# Mutating a nanobody against Arabidopsis glutathione S-transferase U3

The target is glutathione S-transferase U3 from Arabidopsis thaliana: MAEKEEGVKLIGSWASPFSRRVEMALKLKGVPYDYLDEDYLVVKSPLLLQLNPVYKKVPVLVHNGKILPESQLILEYIDQTWTNNPILPQSPYDKAMARFWAKFVDEQVTMIGLRSLVKSEKRIDVAIEEVQELIMLLENQITGKKLFGGETIGFLDMVVGSMIPFCLARAWEGMGIDMIPEEKFPELNRWIKNLKEIEIVRECIPDREKHIEHMMKIVGRIKAV

The starting nanobody, numbered sequentially along its chain: DVQLVESGGGLVQPGGSLRLSCAASGRTSRIYIMGWFRQAPGKEREFIGAINWRRVTRYYALSEYGRFTISRDNSKNTLYLQMNSLRPEDTAVYYCAASTTGYNPSDKEYGYWGQGTLVTVSS

Structure prediction before any mutation:
Amino acid sequence: MAEKEEGVKLIGSWASPFSRRVEMALKLKGVPYDYLDEDYLVVKSPLLLQLNPVYKKVPVLVHNGKILPESQLILEYIDQTWTNNPILPQSPYDKAMARFWAKFVDEQVTMIGLRSLVKSEKRIDVAIEEVQELIMLLENQITGKKLFGGETIGFLDMVVGSMIPFCLARAWEGMGIDMIPEEKFPELNRWIKNLKEIEIVRECIPDREKHIEHMMKIVGRIKAV
Amino acid sequence: DVQLVESGGGLVQPGGSLRLSCAASGRTSRIYIMGWFRQAPGKEREFIGAINWRRVTRYYALSEYGRFTISRDNSKNTLYLQMNSLRPEDTAVYYCAASTTGYNPSDKEYGYWGQGTLVTVSS
Repeated sequence: MAEKEEGVKLIGSWASPFSRRVEMALKLKGVPYDYLDEDYLVVKSPLLLQLNPVYKKVPVLVHNGKILPESQLILEYIDQTWTNNPILPQSPYDKAMARFWAKFVDEQVTMIGLRSLVKSEKRIDVAIEEVQELIMLLENQITGKKLFGGETIGFLDMVVGSMIPFCLARAWEGMGIDMIPEEKFPELNRWIKNLKEIEIVRECIPDREKHIEHMMKIVGRIKAV
Repeated sequence: DVQLVESGGGLVQPGGSLRLSCAASGRTSRIYIMGWFRQAPGKEREFIGAINWRRVTRYYALSEYGRFTISRDNSKNTLYLQMNSLRPEDTAVYYCAASTTGYNPSDKEYGYWGQGTLVTVSS
């Protein structure tokens, strides 16, 4: 126990949903850690390039000298290493489906909901509908549940929460788009309110105004090809 | 109503060390994050690092990691900044700051500030 709590460092970025979800997990587990903030809109630091030469991206977890990249893998490592307050569901099927939806969010929703939307010329209304079709799949998944993890915050809450309401939605807002309106997505909006009631979530959410400004720089870079 | 008082600044030779202190008083139970910033003449205020006052998480600007260490004394409501291997470019006014919200490296997110303490590194 004491050995697992020493020597934890997280190299991340305040604006990155991938870093935000890892901080949520560490805080949920009560793990002391040092957080090293990388401004990835600027030249990547020598330390980051040394620790993650393969993808050269944050987050990177360092635990007792062992280096782990990739936020979803880091979440699973944290859950296996510290067993209090489990993050993943217990049943093999539920665990597999949590991973499936997490992959769907990080790959498909981000591609369609940001890259395709931003590069759309005269088809913005069509692109909005496409994004909303993907989001409706998540609406169906949260219907009848307090959180994706049930009564307590879980793996999919951390992945979906960090990416959609507390990242992509900030870009959509900066673009003047209300992508998740209450009348169309009542269950997701209820879920977002439930998330905001959780202290560790509130502690990890970036400042709204600063994050919108940051996301609009990302949008600009996408437009520039 | 939080008040912050820095101390420990002064003149130090290159390669030397210095420890800054920041004593917090007043309604300190409202503090989530305490941190250090610095401002050299003619430059923008720069984030150095912060500590989550409730969970003991330490946040560092990656460029300053290794030379500077942030710590706290639980019994005294005091934040420290240990600076080692000091260089002339570390010359600046160092500010203690506190926030009632979560971690952010932007000085705009800190509602409480000390008056600053001057650190001069010269050969």

Every structure and outcome here reflects a computed view of the interface, not a measurement.

Variant 1. R55F/P105R/S106D is predicted to bind much more tightly and becomes the baseline. Phe55 gives up arginine's salt bridges to target Glu199 and Glu203 but lies against both, along with Lys27 and Ile200. In CDR3, Arg105 trades proline's contact with target Trp14 for a salt bridge and a hydrogen bond to Asp37, while Asp106 turns a hydrogen bond with target Lys210 into a salt bridge. Charge pairing and broader packing plausibly contribute, though their shares cannot be separated.

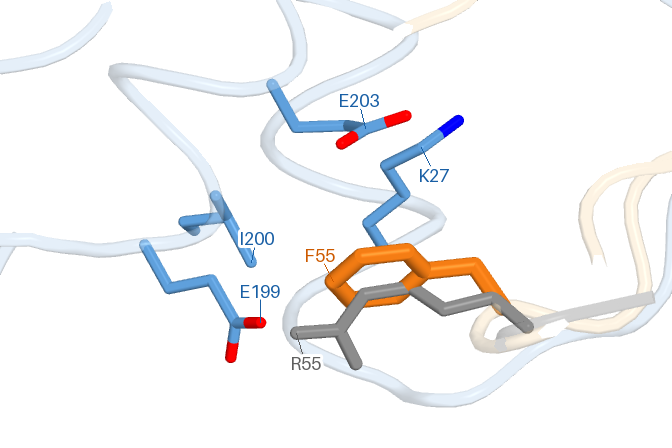
R55F beside target Lys27, Glu199, Ile200 and Glu203, with the old side chain gray, the new one orange and target residues blue. Throughout, dashed lines are the polar contacts of just the one model drawn; a bond that most other predictions lack is treated as absent in the text.

Variant 2. T57V/R58L ranks about level with the baseline and is not kept. Val57 touches target Tyr33 as threonine does. Leu58 loses the salt bridge to target Asp34 but retains the backbone hydrogen bonds to Tyr33 and Tyr35, suggesting that the main chain matters more here than the charge.

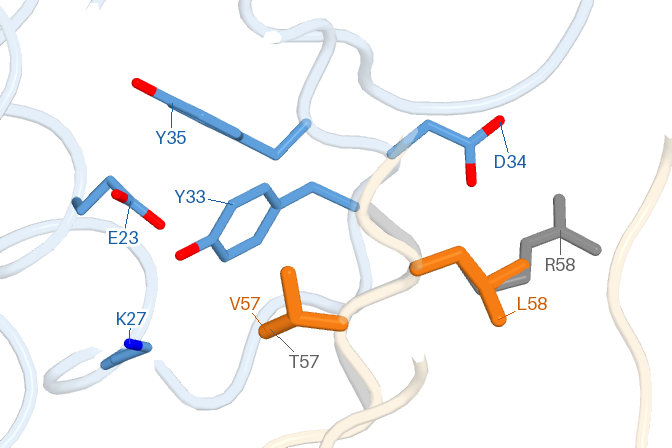
T57V/R58L with target Tyr33, Asp34 and Tyr35.

Variant 3. T57V/R58I also leaves predicted binding essentially unchanged, so the baseline stands. Ile58 loses both the salt bridge and the packing with target Asp34, yet its backbone pairing survives, again implying a replaceable side chain.

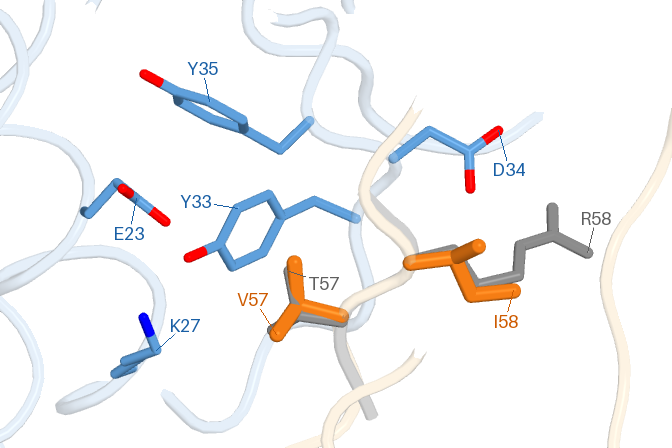
T57V/R58I with target Tyr33, Asp34 and Tyr35.

Variant 4. T57Y/Y103R is expected to hurt badly and is dropped. Tyr57 adds hydrogen bonds to target Lys27 and Glu203, while the binder's Phe55 loses part of its packing. Arg103 abandons target Asp37 for a salt bridge with Glu23, which brings it close to the target's positive Arg20 and Lys27. Repulsion there, or crowding by the larger residue 57, may outweigh the new bonds.

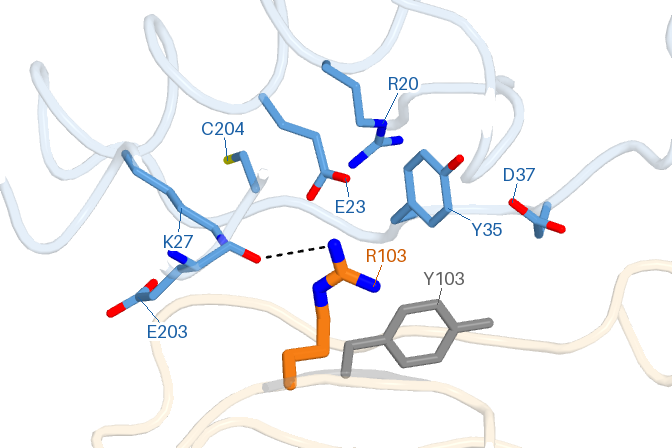
Y103R among target Arg20, Glu23, Lys27, Asp37 and Glu203.

Variant 5. Y103N/D106K makes little difference to the ranking and is set aside. Asn103 hydrogen-bonds to target Glu203 instead of Asp37, and Lys106 forfeits the salt bridge to target Lys210 without finding a stable partner. Either the lost contacts are dispensable or the new one compensates.

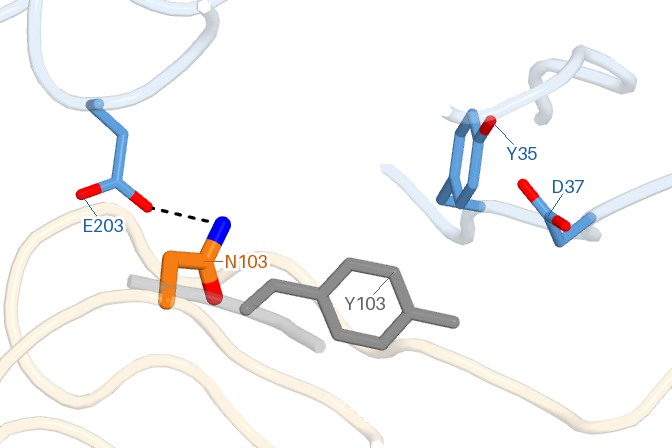
Y103N with target Tyr35, Asp37 and Glu203.

Variant 6. R54H/Y103K/E109Y is predicted to bind more weakly and is discarded. His54 reduces a salt bridge with target Glu199 to a hydrogen bond and packing, and Tyr109 exchanges one with target Lys210 for a hydrogen bond to Asp207. Lys103 leaves target Asp37 for the backbone of Arg202 and Ile205. Losing both charge pairs along with the tyrosine's contacts could account for the decline.

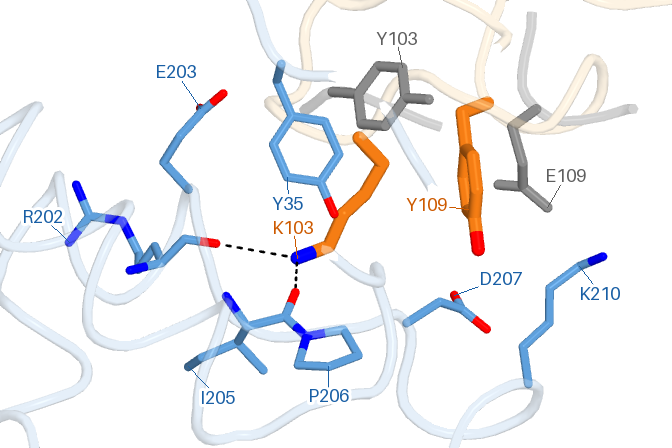
Y103K/E109Y near target Arg202, Ile205, Asp207 and Lys210.

Variant 7. F55I/Y59V/R105Y ranks far worse and is not retained. It removes the Phe55 ring, Tyr59's contacts with target Lys27 and Tyr35, and Arg105's salt bridge to target Asp37. The nanobody can no longer be placed reliably, so there are no trustworthy new contacts to interpret. Perhaps too many supports go at once.

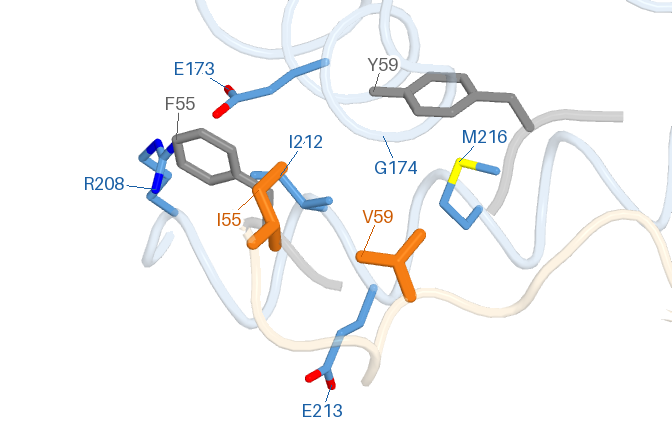
F55I/Y59V, with the old binder laid onto the new pose, near target Glu173, Arg208, Ile212 and Met216.

Variant 8. N52K/T57V is expected to hurt, and the baseline holds. Lys52 replaces a hydrogen bond to target Glu203 with a salt bridge, but sits near target Lys27, and the binder's Tyr103 and Arg105 lose hydrogen bonds to target Asp37. Val57 still rests on target Tyr33, making repulsion between the lysines the likelier, though unproven, cause.

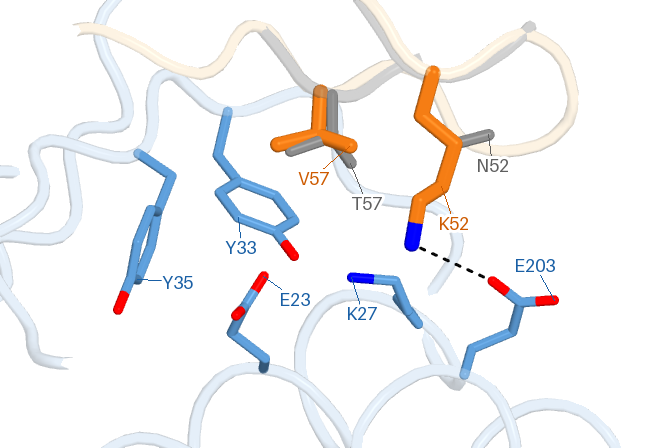
N52K/T57V with target Lys27, Tyr33 and Glu203.

Variant 9. F55D/V56Y/Y103N is predicted to bind about as tightly as the baseline and is not adopted. Asp55 swaps the ring's packing for a salt bridge to target Lys27, despite the like charge of nearby Glu203. Tyr56 loses valine's contact with target Pro32, and Asn103 leaves target Asp37 and only grazes Asp207. Position 55 apparently has more than one way to fit this mixed patch.

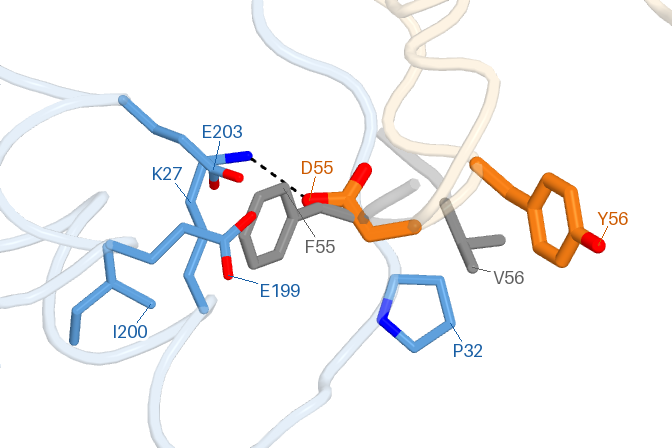
F55D/V56Y with target Lys27, Pro32, Glu199, Ile200 and Glu203.

Variant 10. Y32H/T57V ranks far better and becomes the baseline. In CDR1, the binder's Tyr32 hardly reaches target Glu203, whereas His32 packs against it and forms a hydrogen bond, a natural role for an imidazole beside a carboxylate. Val57 keeps the contact with target Tyr33, and binder Arg54 loses its salt bridge to target Glu199. Earlier variants carrying T57V show no gain, which points toward histidine, although neither mutation is tested alone.

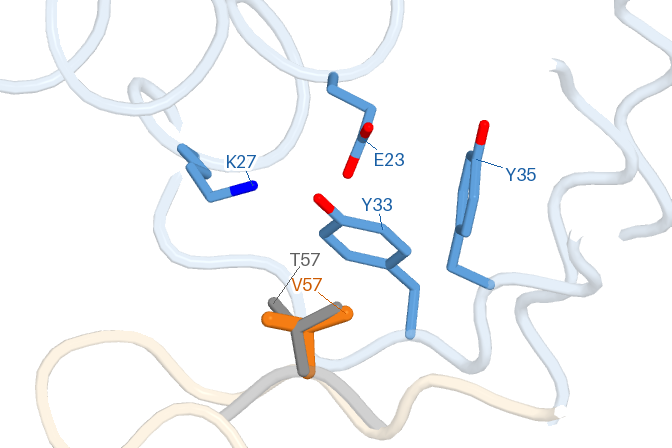
T57V with target Glu23, Lys27, Tyr33 and Tyr35.

Variant 11. G102N/E109W is expected neither to help nor to hurt, and is left behind. Where glycine only brushes target Glu203, Asn102 hydrogen-bonds to the backbone of target Arg202, Glu203 and Ile205. Trp109 lies against target Asp207 at the cost of the Lys210 salt bridge, so gain and loss may cancel.

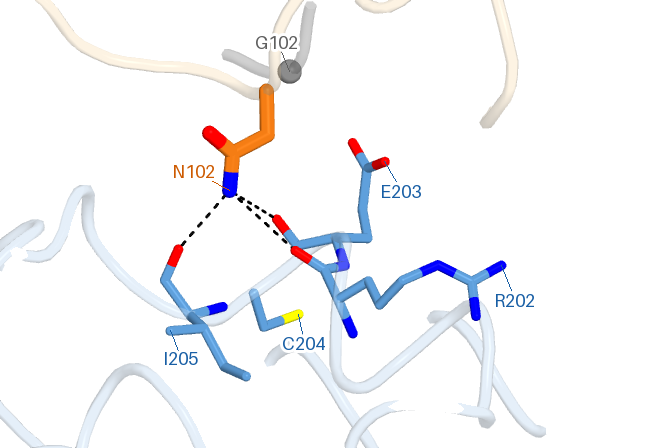
G102N beside target Arg202, Glu203, Cys204 and Ile205.

Variant 12. V56P/K108S/G111D ranks about the same and is not carried forward. Pro56 reproduces valine's packing with target Pro32 and its backbone hydrogen bond to Tyr33. Ser108 gains a hydrogen bond to target Lys210, while position 111 still makes no lasting contact.

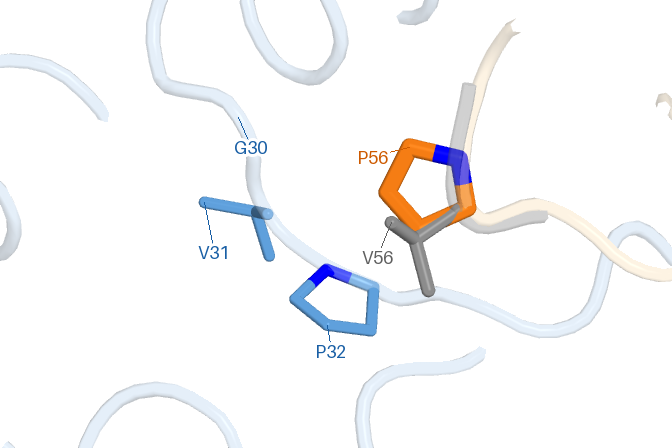
V56P beside target Gly30, Val31 and Pro32.

Variant 13. With F55Y/N104Y, predicted binding hardly moves, and the baseline stays. Tyr55 retains most of phenylalanine's packing and hydrogen-bonds to target Glu199. Position 104, previously peripheral, now packs against target Tyr35, but binder Tyr103 shifts toward target Pro206 and Asp207, and both it and Arg105 lose hydrogen bonds to target Asp37. This looks like an even exchange.

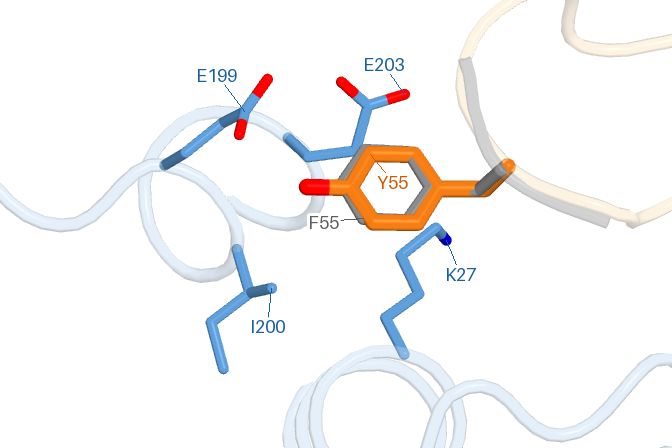
F55Y with target Lys27, Glu199, Ile200 and Glu203.

Variant 14. V56P/G102P is predicted to bind more tightly and is kept. Pro56 again preserves valine's contacts, while Pro102 packs against target Glu203, which glycine scarcely reaches. Proline may also stiffen the loops in a suitable shape. Since V56P appears in neutral variant 12, G102P is the likelier contributor, though the accompanying mutations there prevent a clean comparison.

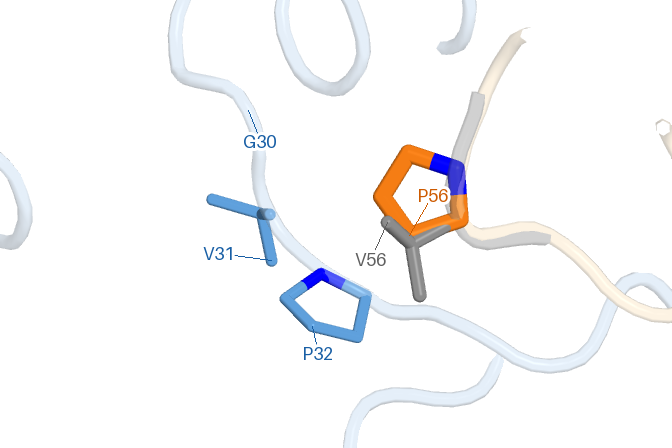
V56P with target Gly30, Val31 and Pro32.

The best design overall carries Y32H/R55F/V56P/T57V/G102P/P105R/S106D, ranks far better than the start and has a confidently predicted interface: DVQLVESGGGLVQPGGSLRLSCAASGRTSRIHIMGWFRQAPGKEREFIGAINWRFPVRYYALSEYGRFTISRDNSKNTLYLQMNSLRPEDTAVYYCAASTTPYNRDDKEYGYWGQGTLVTVSS

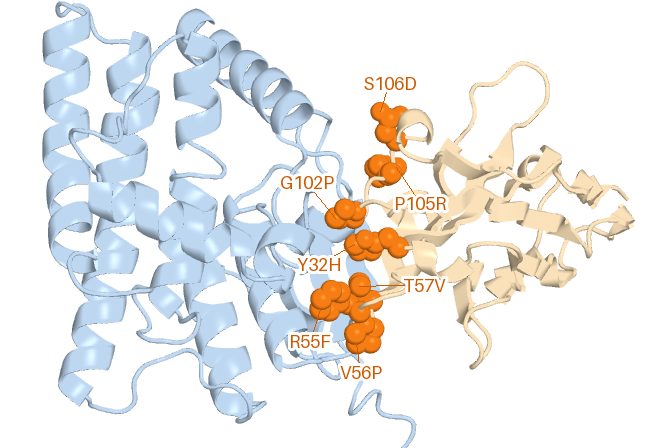
The final complex, with the target pale blue, the binder pale orange and side chains that differ from the start as orange spheres.

The predictions favor a binder that pairs its backbone with the target strand from Tyr33 to Asp37, here through binder residues 56, 58 and 60. The binder's Val57, Tyr59, Tyr60, Leu62 and Tyr65 cover that strand with aliphatic and aromatic side chains, while position 58 accepts arginine, leucine or isoleucine.

Around target Glu203, they favor modestly sized hydrogen-bonding side chains at binder positions 32 and 52 and compact packing from Pro102. An aromatic ring suits position 55, although aspartate is tolerated in one combination. In CDR3, the favored design matches charges, with Arg105 facing target Asp37 and Asp106 and Glu109 facing target Lys210, though either acid can be replaced in some combinations.

Judging from variants with several mutations each, the things to avoid are positive charge at binder positions 52 and 103, especially near target Arg20 and Lys27, possibly bulk at 57, and removing Phe55, Tyr59 and Arg105 together. An added polar bond often brings no predicted gain when it displaces existing contacts or sets like charges side by side.